The binder covers a mixed surface on an N-acetylmuramidase domain-containing protein, where acidic side chains lie among lysines, exposed leucines and aromatic rings.

Target sequence: MKSITLQEVQSLALEFGVPVSRIQAIKHVESGGIGFDKKTGKIIIQFEPLWFKRKSPYTPSGKWSLNKVERQAEEWLAFNDAFSKDPNAAMESTSIGIMQVMGFHWKLLGFKSVGSMWDYAKESEYNQLRISLLFIKSNKKMFKALVAGNWKVVAYYYNGEEYWKLLYDIKLANAEKLYL

Starting minibinder, 73 residues: SRLTADQQYVLMRRRLKRVGFSDDELRDFREFFDDNRDFYERRDFDRVRRRLADWFDERDLSDRLINRLLRDL

Computed backbone of the complex, before any changes:
Amino acid sequence: MKSITLQEVQSLALEFGVPVSRIQAIKHVESGGIGFDKKTGKIIIQFEPLWFKRKSPYTPSGKWSLNKVERQAEEWLAFNDAFSKDPNAAMESTSIGIMQVMGFHWKLLGFKSVGSMWDYAKESEYNQLRISLLFIKSNKKMFKALVAGNWKVVAYYYNGEEYWKLLYDIKLANAEKLYL
Amino acid sequence: SRLTADQQYVLMRRRLKRVGFSDDELRDFREFFDDNRDFYERRDFDRVRRRLADWFDERDLSDRLINRLLRDL
Repeated sequence: MKSITLQEVQSLALEFGVPVSRIQAIKHVESGGIGFDKKTGKIIIQFEPLWFKRKSPYTPSGKWSLNKVERQAEEWLAFNDAFSKDPNAAMESTSIGIMQVMGFHWKLLGFKSVGSMWDYAKESEYNQLRISLLFIKSNKKMFKALVAGNWKVVAYYYNGEEYWKLLYDIKLANAEKLYL
Repeated sequence: SRLTADQQYVLMRRRLKRVGFSDDELRDFREFFDDNRDFYERRDFDRVRRRLADWFDERDLSDRLINRLLRDL
């Protein structure tokens, strides 16, 4: 398994004008751990039948629409079935990679299509982390807060208005200290 | 670790928001959660699951989200 390197994080820090320690803090707190399945080499996905139903004229059918197991093999079976019906809706309805960003953000993130967002994410964990930073940058208030080191405002926009009940701002601040 | 009802709500809301729930849908979920707070406090997740299933069915929502919401608690 290949983890994102410090050199790659340094490159992102330079690109976004955000200290390495803060990018590491976001990855530390918000990462799902790995971006690619160790057995298959495929990007980690979570297919969301709710969103697919909203984005396409097709009603999900069969076992995958009622899937209670989140194993990658089952996720891919469900995704591939949905993809055969409406490729763009299937990709929009799926969170991808180490940071689990939903595909429906493709336009907000500056991609030409959800397919190009997927292709980019499938290339590397570096690209998957960069997608998360693009997501933060798409919200000007959240990005300004990240540049300023205001973890309360970052947590508000990233985790929700009641972020403080789970101490997300404190978790991010403590994680940043680990990388200083 | 054992989450309080308030913490359970925050985790569930975060997941629902991330999968595309609107502000109106999140407000409706807050009301549902508060109406069933006793079961969350007691961690009676069999009853919570049944109440979520009805609430989700009325909205054409997938049972898969129920599994994810309860697994995180």

Binder helix 1 runs past the target's Glu30, Glu162, Lys165 and Leu166, while helix 4 and the loop before it cover the stretch from Gln46 to Lys53 and reach Glu70 and Glu75. All structures and effects on binding here are computed estimates, not measurements.

Each candidate carries one or more swaps in the binder and is compared with the reference, the best design so far, initially the starting sequence.

## Candidate 1: Val10Ser/Arg68Lys

Binder Val10 packs against the target's Glu162, Lys165 and Leu166. Binder Arg68 hydrogen-bonds to target Gln46 and forms salt bridges with Glu48, Glu70 and Glu75. Val10Ser/Arg68Lys is predicted to be a worse binder.

No reliable complex emerges. Serine offers less nonpolar surface, and lysine cannot span acidic groups as broadly as arginine, so either swap could be responsible.

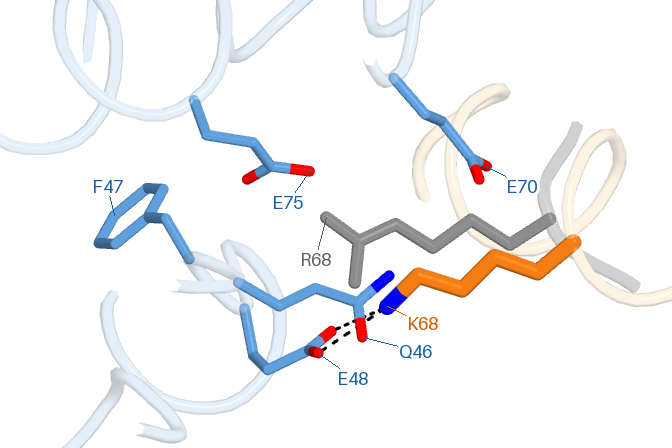
Arg68Lys near target Gln46, Glu48, Glu70 and Glu75, with the old side chain gray, the new one orange and target residues blue. The close-ups each come from a single predicted structure, whose polar contacts are dashed; the text goes by what most predictions agree on, which may be fewer bonds.

## Candidate 2: Arg64Phe

In helix 4, Arg64 hydrogen-bonds to the backbone of target Phe47, lies against Pro49 and Asn67, and pairs with Glu75. The predicted binding outcome for Arg64Phe, compared with the reference, is a loss.

The binder's placement becomes uncertain. Phenylalanine supplies neither the hydrogen bond nor the charge, which this design may depend on.

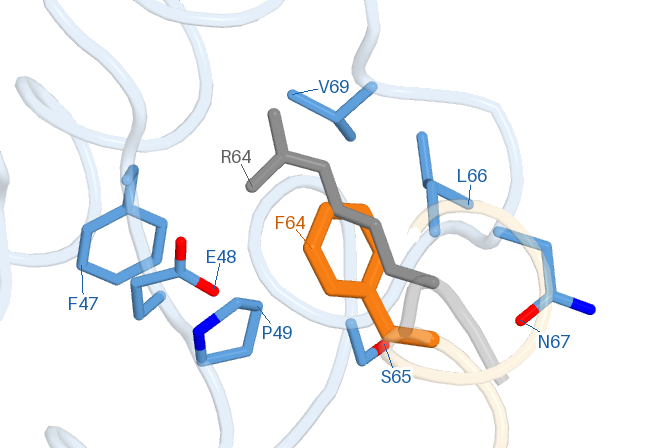
Arg64Phe beside target Phe47, Pro49 and Asn67.

## Candidate 3: Leu65Lys

Leu65, also in helix 4, only grazes the target's Glu48 and Leu50. The Leu65Lys variant, modelled with the target, is seemingly a weaker binder.

It has no dependable pose. Such marginal contacts explain little, though leucine may help hold the binder's own helices together.

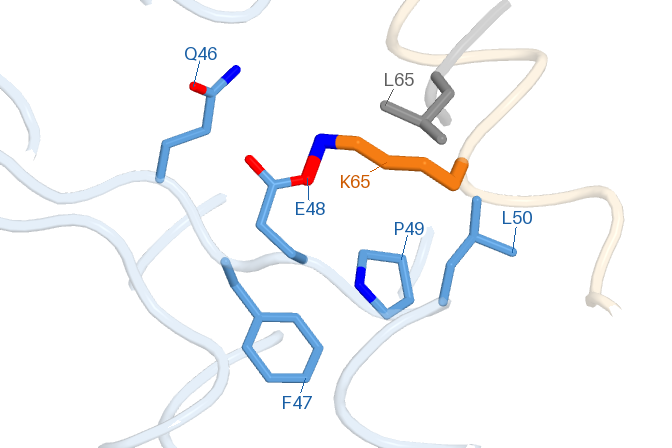
Leu65Lys near target Glu48, Pro49 and Leu50.

## Candidate 4: Tyr9Gln/Arg18Tyr

In helix 1, Tyr9 rests on target Glu162, while Arg18 pairs with Glu30 and meets Tyr158 through packing and a backbone hydrogen bond. Tyr9Gln/Arg18Tyr is expected to bind more poorly than the reference.

The complex is not confidently placed. Removing the positive charge beside Glu30 is a plausible cause, but cannot be separated from the swap at position 9.

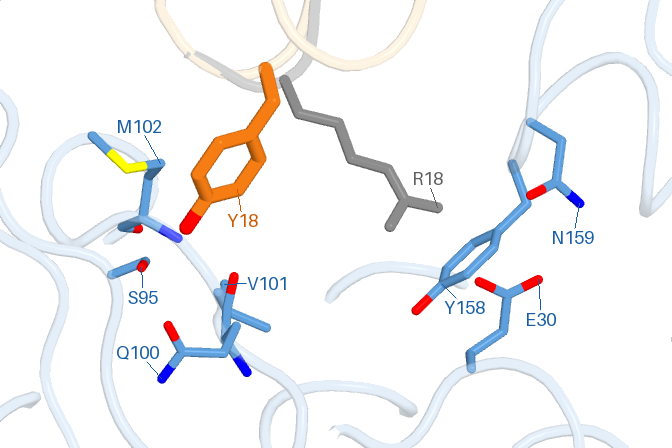
Arg18Tyr laid onto the reference pose, near target Glu30, Tyr158 and Asn159.

## Candidate 5: Val19Lys/Ser22Leu

Val19, late in helix 1, packs against target Glu48, and Ser22 in the following loop has no stable partner. According to the prediction, Val19Lys/Ser22Leu makes the binder better at holding the target.

Lys19 keeps the packing and adds a salt bridge to Glu48, hydrogen bonds to target Gln46 and Ser95, and a backbone hydrogen bond to Trp51. Leu22 stays unengaged. Lysine's reach into this polar, acidic site is the likelier explanation, although it is not isolated. Both swaps enter the reference.

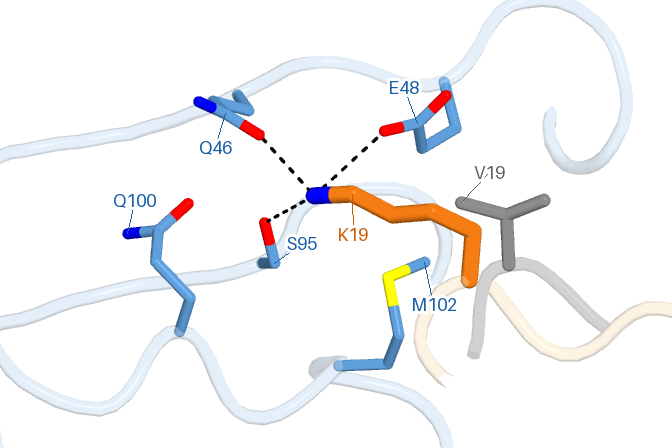
Val19Lys among target Gln46, Glu48 and Ser95.

## Candidate 6: Val10Lys/Glu25Tyr

Binder Val10 sits against the target's Glu162, Lys165 and Leu166, and Glu25 in helix 2 pairs with target Arg54. Val10Lys/Glu25Tyr is probably a much worse binder, going by the prediction.

No convincing pose results. Lysine brings a long, like-charged chain toward Lys165, while tyrosine removes the charge facing Arg54, and either could be costly.

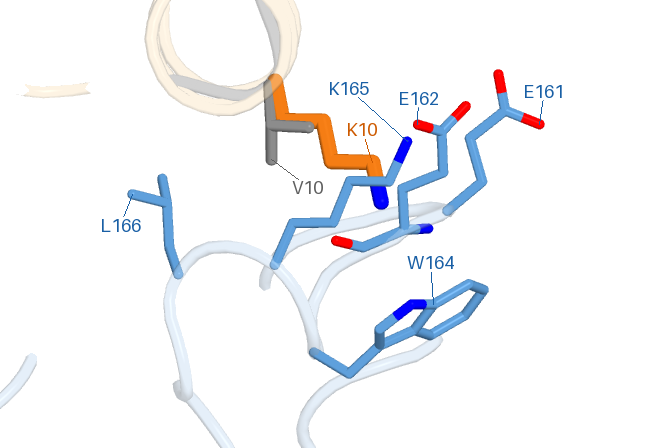
Val10Lys laid onto the reference pose, beside target Glu162, Lys165 and Leu166.

## Candidate 7: Ala53Arg/Asp63Gln

Ala53 in helix 3 makes no lasting target contact, and Asp63 in helix 4 just brushes target Ser65. Against the reference, the computed binding outcome for Ala53Arg/Asp63Gln is a large gain.

Arg53 remains unengaged, but Gln63 lies against the target's Leu66 and Lys68. Binder Asp60 gains packing and a backbone-to-backbone hydrogen bond with target Leu50, while binder Arg68 loses its bridge to Glu48. The longer, neutral glutamine may seat this region better, though Arg53 could help indirectly. Both swaps are carried forward.

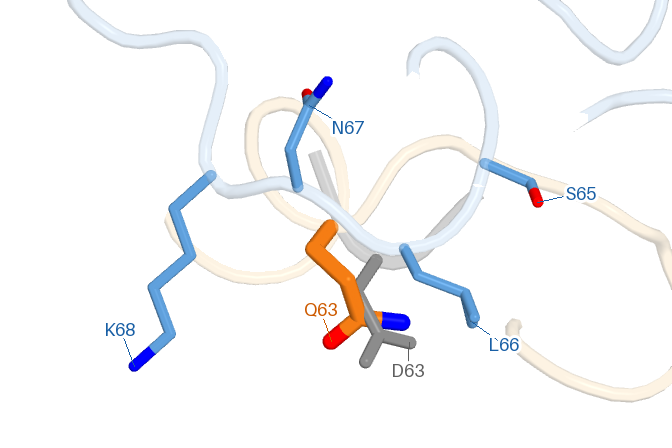
Asp63Gln along target Ser65, Leu66, Asn67 and Lys68.

## Candidate 8: Leu11Val/Arg14Lys/Arg59Met

Binder Leu11 packs against target Leu166. Arg14 pairs with target Glu30, rests on Asn159 and Tyr168, and hydrogen-bonds to the latter, while Arg59 scarcely reaches Leu50. Modelled in complex, Leu11Val/Arg14Lys/Arg59Met appears a far weaker binder.

Its position on the target is unresolved. Lysine keeps the charge at 14 but lacks arginine's flat, hydrogen-bonding head, and valine shortens the reach toward Leu166. No single swap can be blamed.

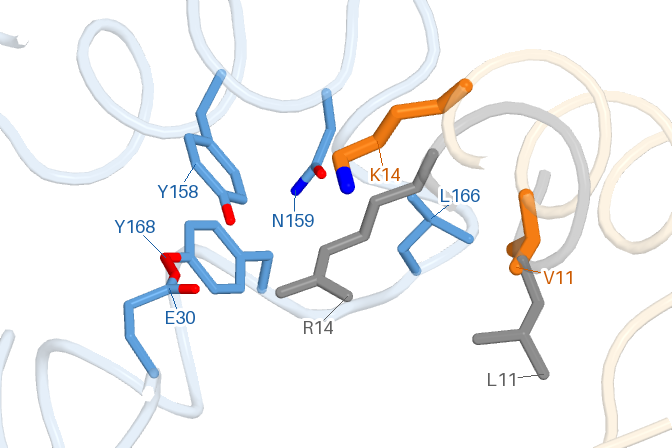
Arg14Lys and Leu11Val near target Glu30, Asn159, Leu166 and Tyr168.

## Candidate 9: Lys19Val/Leu22Ser/Arg53Ala

These swaps restore starting residues. Binder Lys19 engages the target's Gln46, Glu48, Trp51 and Ser95, Leu22 grazes Trp51, and Arg53 has no steady partner. Lys19Val/Leu22Ser/Arg53Ala is predicted to bind far more poorly than the reference.

Val19 retains the Glu48 packing and the backbone bond to Trp51, but the salt bridge and side-chain hydrogen bonds vanish. Binder Asp60 also releases target Leu50. Gln63 alone evidently cannot sustain the gains, and losing Lys19 is the most visible cause, though not a proven one.

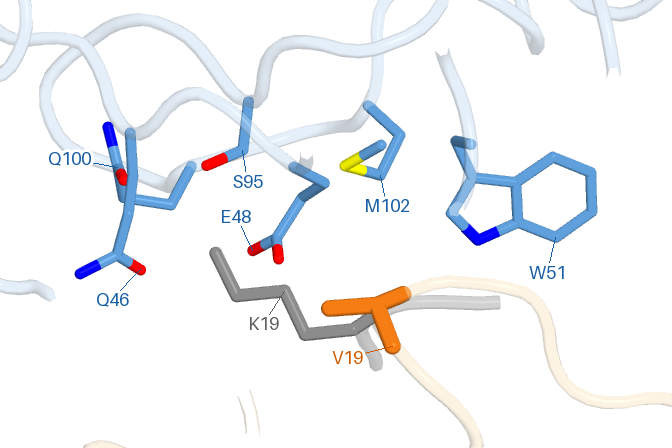
Lys19Val among target Gln46, Glu48, Trp51 and Ser95.

## Candidate 10: Arg64Phe

In the current reference, binder Arg64 lies against the target's Gln46, Glu70 and Glu75 and forms salt bridges with Glu48 and Glu75. The prediction is that Arg64Phe makes the binder better at holding the target.

The ring packs against target Gln46, Asn67, Val69 and Glu70, although binder Gln63 leaves Leu66 and Lys68. The same swap fared worse in candidate 2, so context matters. Arginine no longer bonds to the Phe47 backbone here, and with Lys19 also engaging Glu48, its charge may have become dispensable. Phe64 joins the reference.

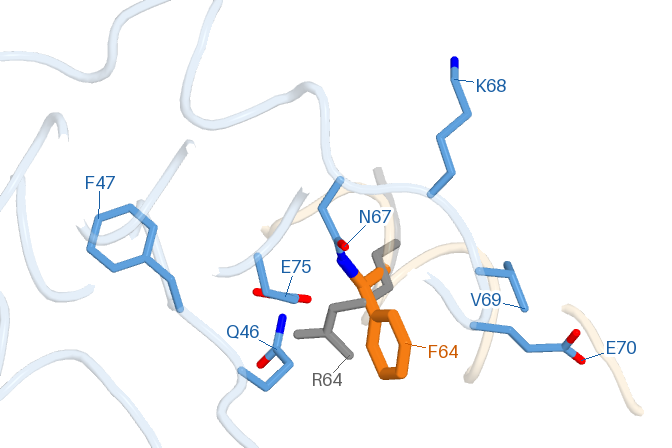
Arg64Phe beside target Gln46, Asn67, Val69 and Glu70.

## Candidate 11: Glu25Asp/Arg71Ala

Binder Glu25 pairs with target Arg54, and Arg71 in helix 4 makes only glancing contact with Glu70. Glu25Asp/Arg71Ala is computed to be a much worse binder.

Asp25 preserves the salt bridge and Ala71 has no steady contact, so the contacts hardly explain the size of the drop. Shorter reach at 25, or less positive charge near Glu70, may contribute.

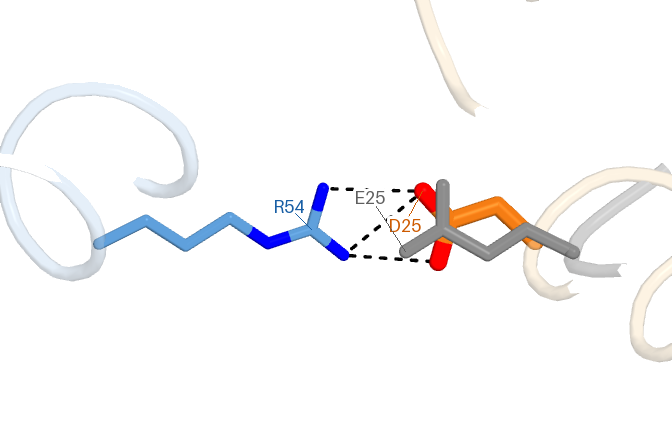
Glu25Asp opposite target Arg54.

## Candidate 12: Gln7Tyr

Early in helix 1, Gln7 hydrogen-bonds to the backbone of target Lys165 and rests against Leu166. With the reference as the point of comparison, the predicted binding outcome for Gln7Tyr is a large loss.

No trustworthy pose remains. A bulky, rigid ring probably cannot reproduce the amide's close approach to the target backbone.

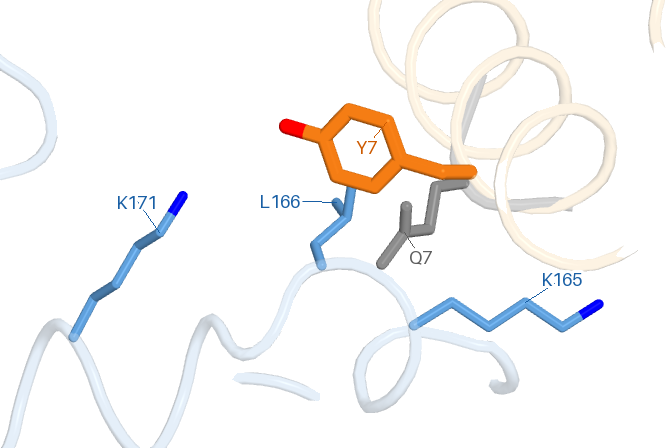
Gln7Tyr near target Lys165, Leu166 and Lys171.

## Candidate 13: Lys19Asp

Binder Lys19 packs against and pairs with target Glu48, hydrogen-bonds to Ser95, and bonds through its backbone to Trp51. The modelled Lys19Asp variant is seemingly a far weaker binder.

It cannot be placed with confidence. Aspartate is short and presumably repels Glu48. Valine still gives a defined complex, which suggests that this site favors a positive charge, accepts a neutral residue and resists an acid.

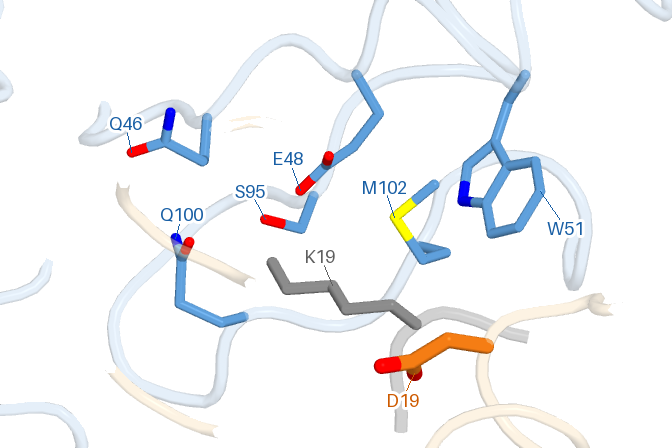
Lys19Asp among target Glu48, Trp51 and Ser95.

## Candidate 14: Tyr9Ile/Leu11Phe/Arg37Lys

Binder Leu11 packs against target Leu166, while Tyr9 by now has no steady contact, and neither does Arg37 in helix 2. Tyr9Ile/Leu11Phe/Arg37Lys is expected to bind better than the reference.

Phe11 only skims target Leu166 and Tyr168, and the other new residues stay unengaged. Binder Arg14 even loses its hydrogen bond to Tyr168. The contacts do not account for the gain, which might arise within the binder's fold. All three swaps are kept.

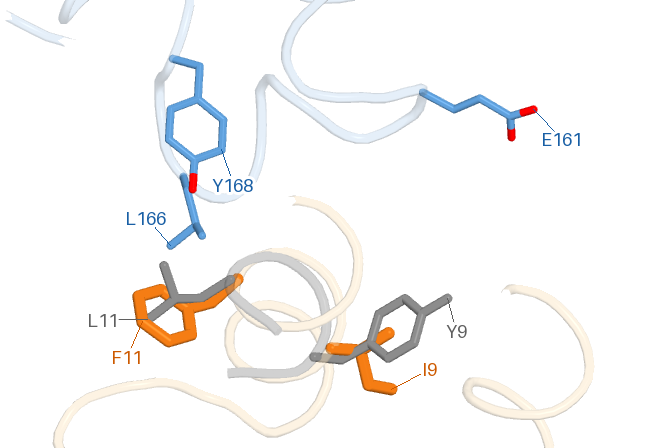
Leu11Phe and Tyr9Ile near target Glu161, Leu166 and Tyr168.

## Candidate 15: Arg14Tyr

Binder Arg14 forms a salt bridge with target Glu30 and lies against Asn159 and Tyr168. According to the prediction, Arg14Tyr makes the binder worse at holding the target.

Tyr14 hydrogen-bonds to Glu30 and packs against Tyr158 and Asn159, while binder Asp6 loses its bridge to target Lys165. The ring fits, but a neutral hydroxyl seems an incomplete substitute for the charged group.

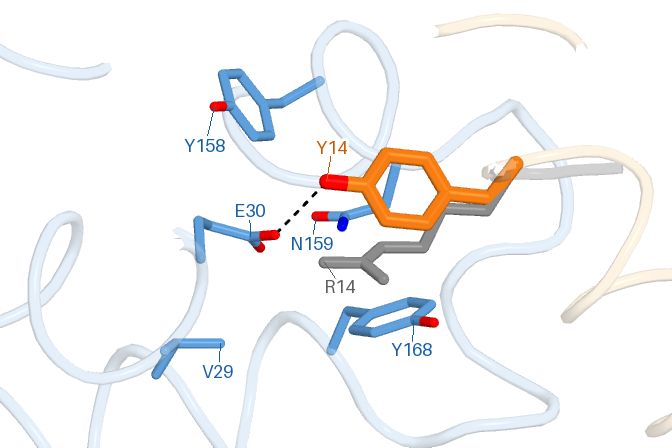
Arg14Tyr near target Glu30, Tyr158, Asn159 and Tyr168.

## Candidate 16: Glu25Leu/Arg30Lys

In helix 2, Glu25 pairs with target Arg54, and Arg30 pairs with Glu162 while sitting near the like-charged Lys165. Glu25Leu/Arg30Lys is, by prediction, a much worse binder.

Neither new residue holds a target contact, and the bridge from binder Asp6 to Lys165 also breaks. These lost ion pairs probably explain the drop, though the share of each swap is unknown.

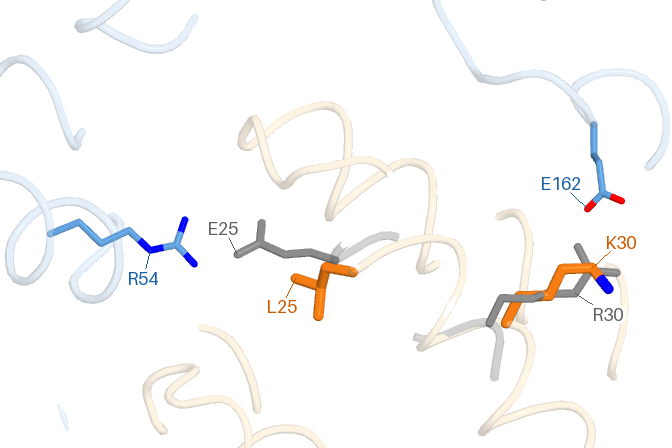
Arg30Lys and Glu25Leu with target Glu162 and Arg54.

## Candidate 17: Gly20Val/Phe21Asp

In the loop after helix 1, Gly20 lightly touches the target's Trp51 and Phe104, and Phe21 packs against Leu50. Relative to the reference, the computed binding outcome for Gly20Val/Phe21Asp is a large loss.

The pose is again uncertain. Valine may crowd or strain a turn suited to glycine, and aspartate puts a charge against a nonpolar side chain. Either could suffice.

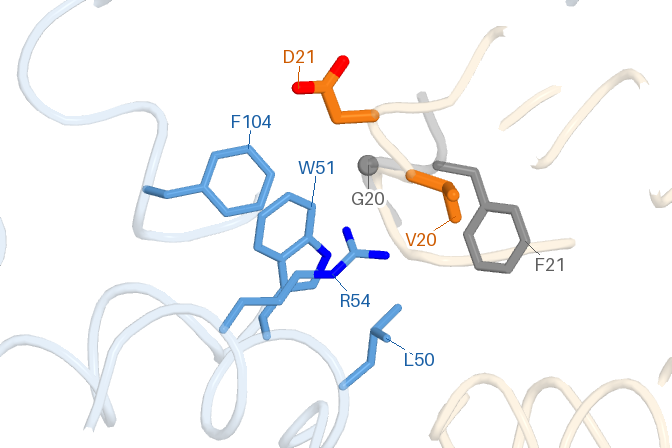
Gly20Val and Phe21Asp laid onto the reference pose, near target Leu50, Trp51 and Phe104.

## The final design

The best design overall is candidate 14: SRLTADQQIVFMRRRLKRKGFLDDELRDFREFFDDNKDFYERRDFDRVRRRLRDWFDERDLSQFLINRLLRDL

It carries Tyr9Ile/Leu11Phe/Val19Lys/Ser22Leu/Arg37Lys/Ala53Arg/Asp63Gln/Arg64Phe, has a confidently modelled interface, and is predicted to bind far better than the start.

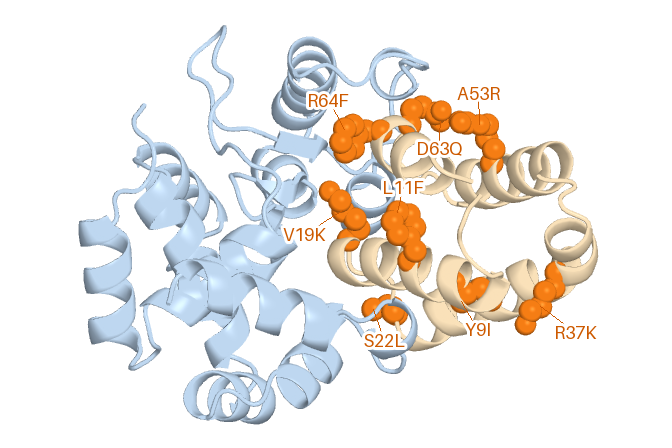
The final complex, with the target pale blue, the binder pale orange and side chains that differ from the start as orange spheres.

The predictions favor long, charged side chains matched to this target's charges: binder Lys19 at Glu48, Arg14 at Glu30, Glu25 at Arg54 and Arg30 at Glu162. They also favor a slim amide at binder position 7 for the target's Lys165 backbone. Compact, nonpolar Val10 against target Leu166, Phe21 against Leu50, and the binder's Gly20, Arg18 and Leu65 appear worth keeping, although most of these are tested only alongside other swaps.

In helix 4, the predictions support neutral Gln63 beside target Asn67 and an aromatic ring at 64 against Gln46 and Glu70, the latter only once the earlier swaps are in place. They argue against an acid at binder position 19, tyrosine at 7 or 14, and lysine at 65. Even swaps that keep the charge deserve caution at the salt bridges, since reach and shape may matter as well.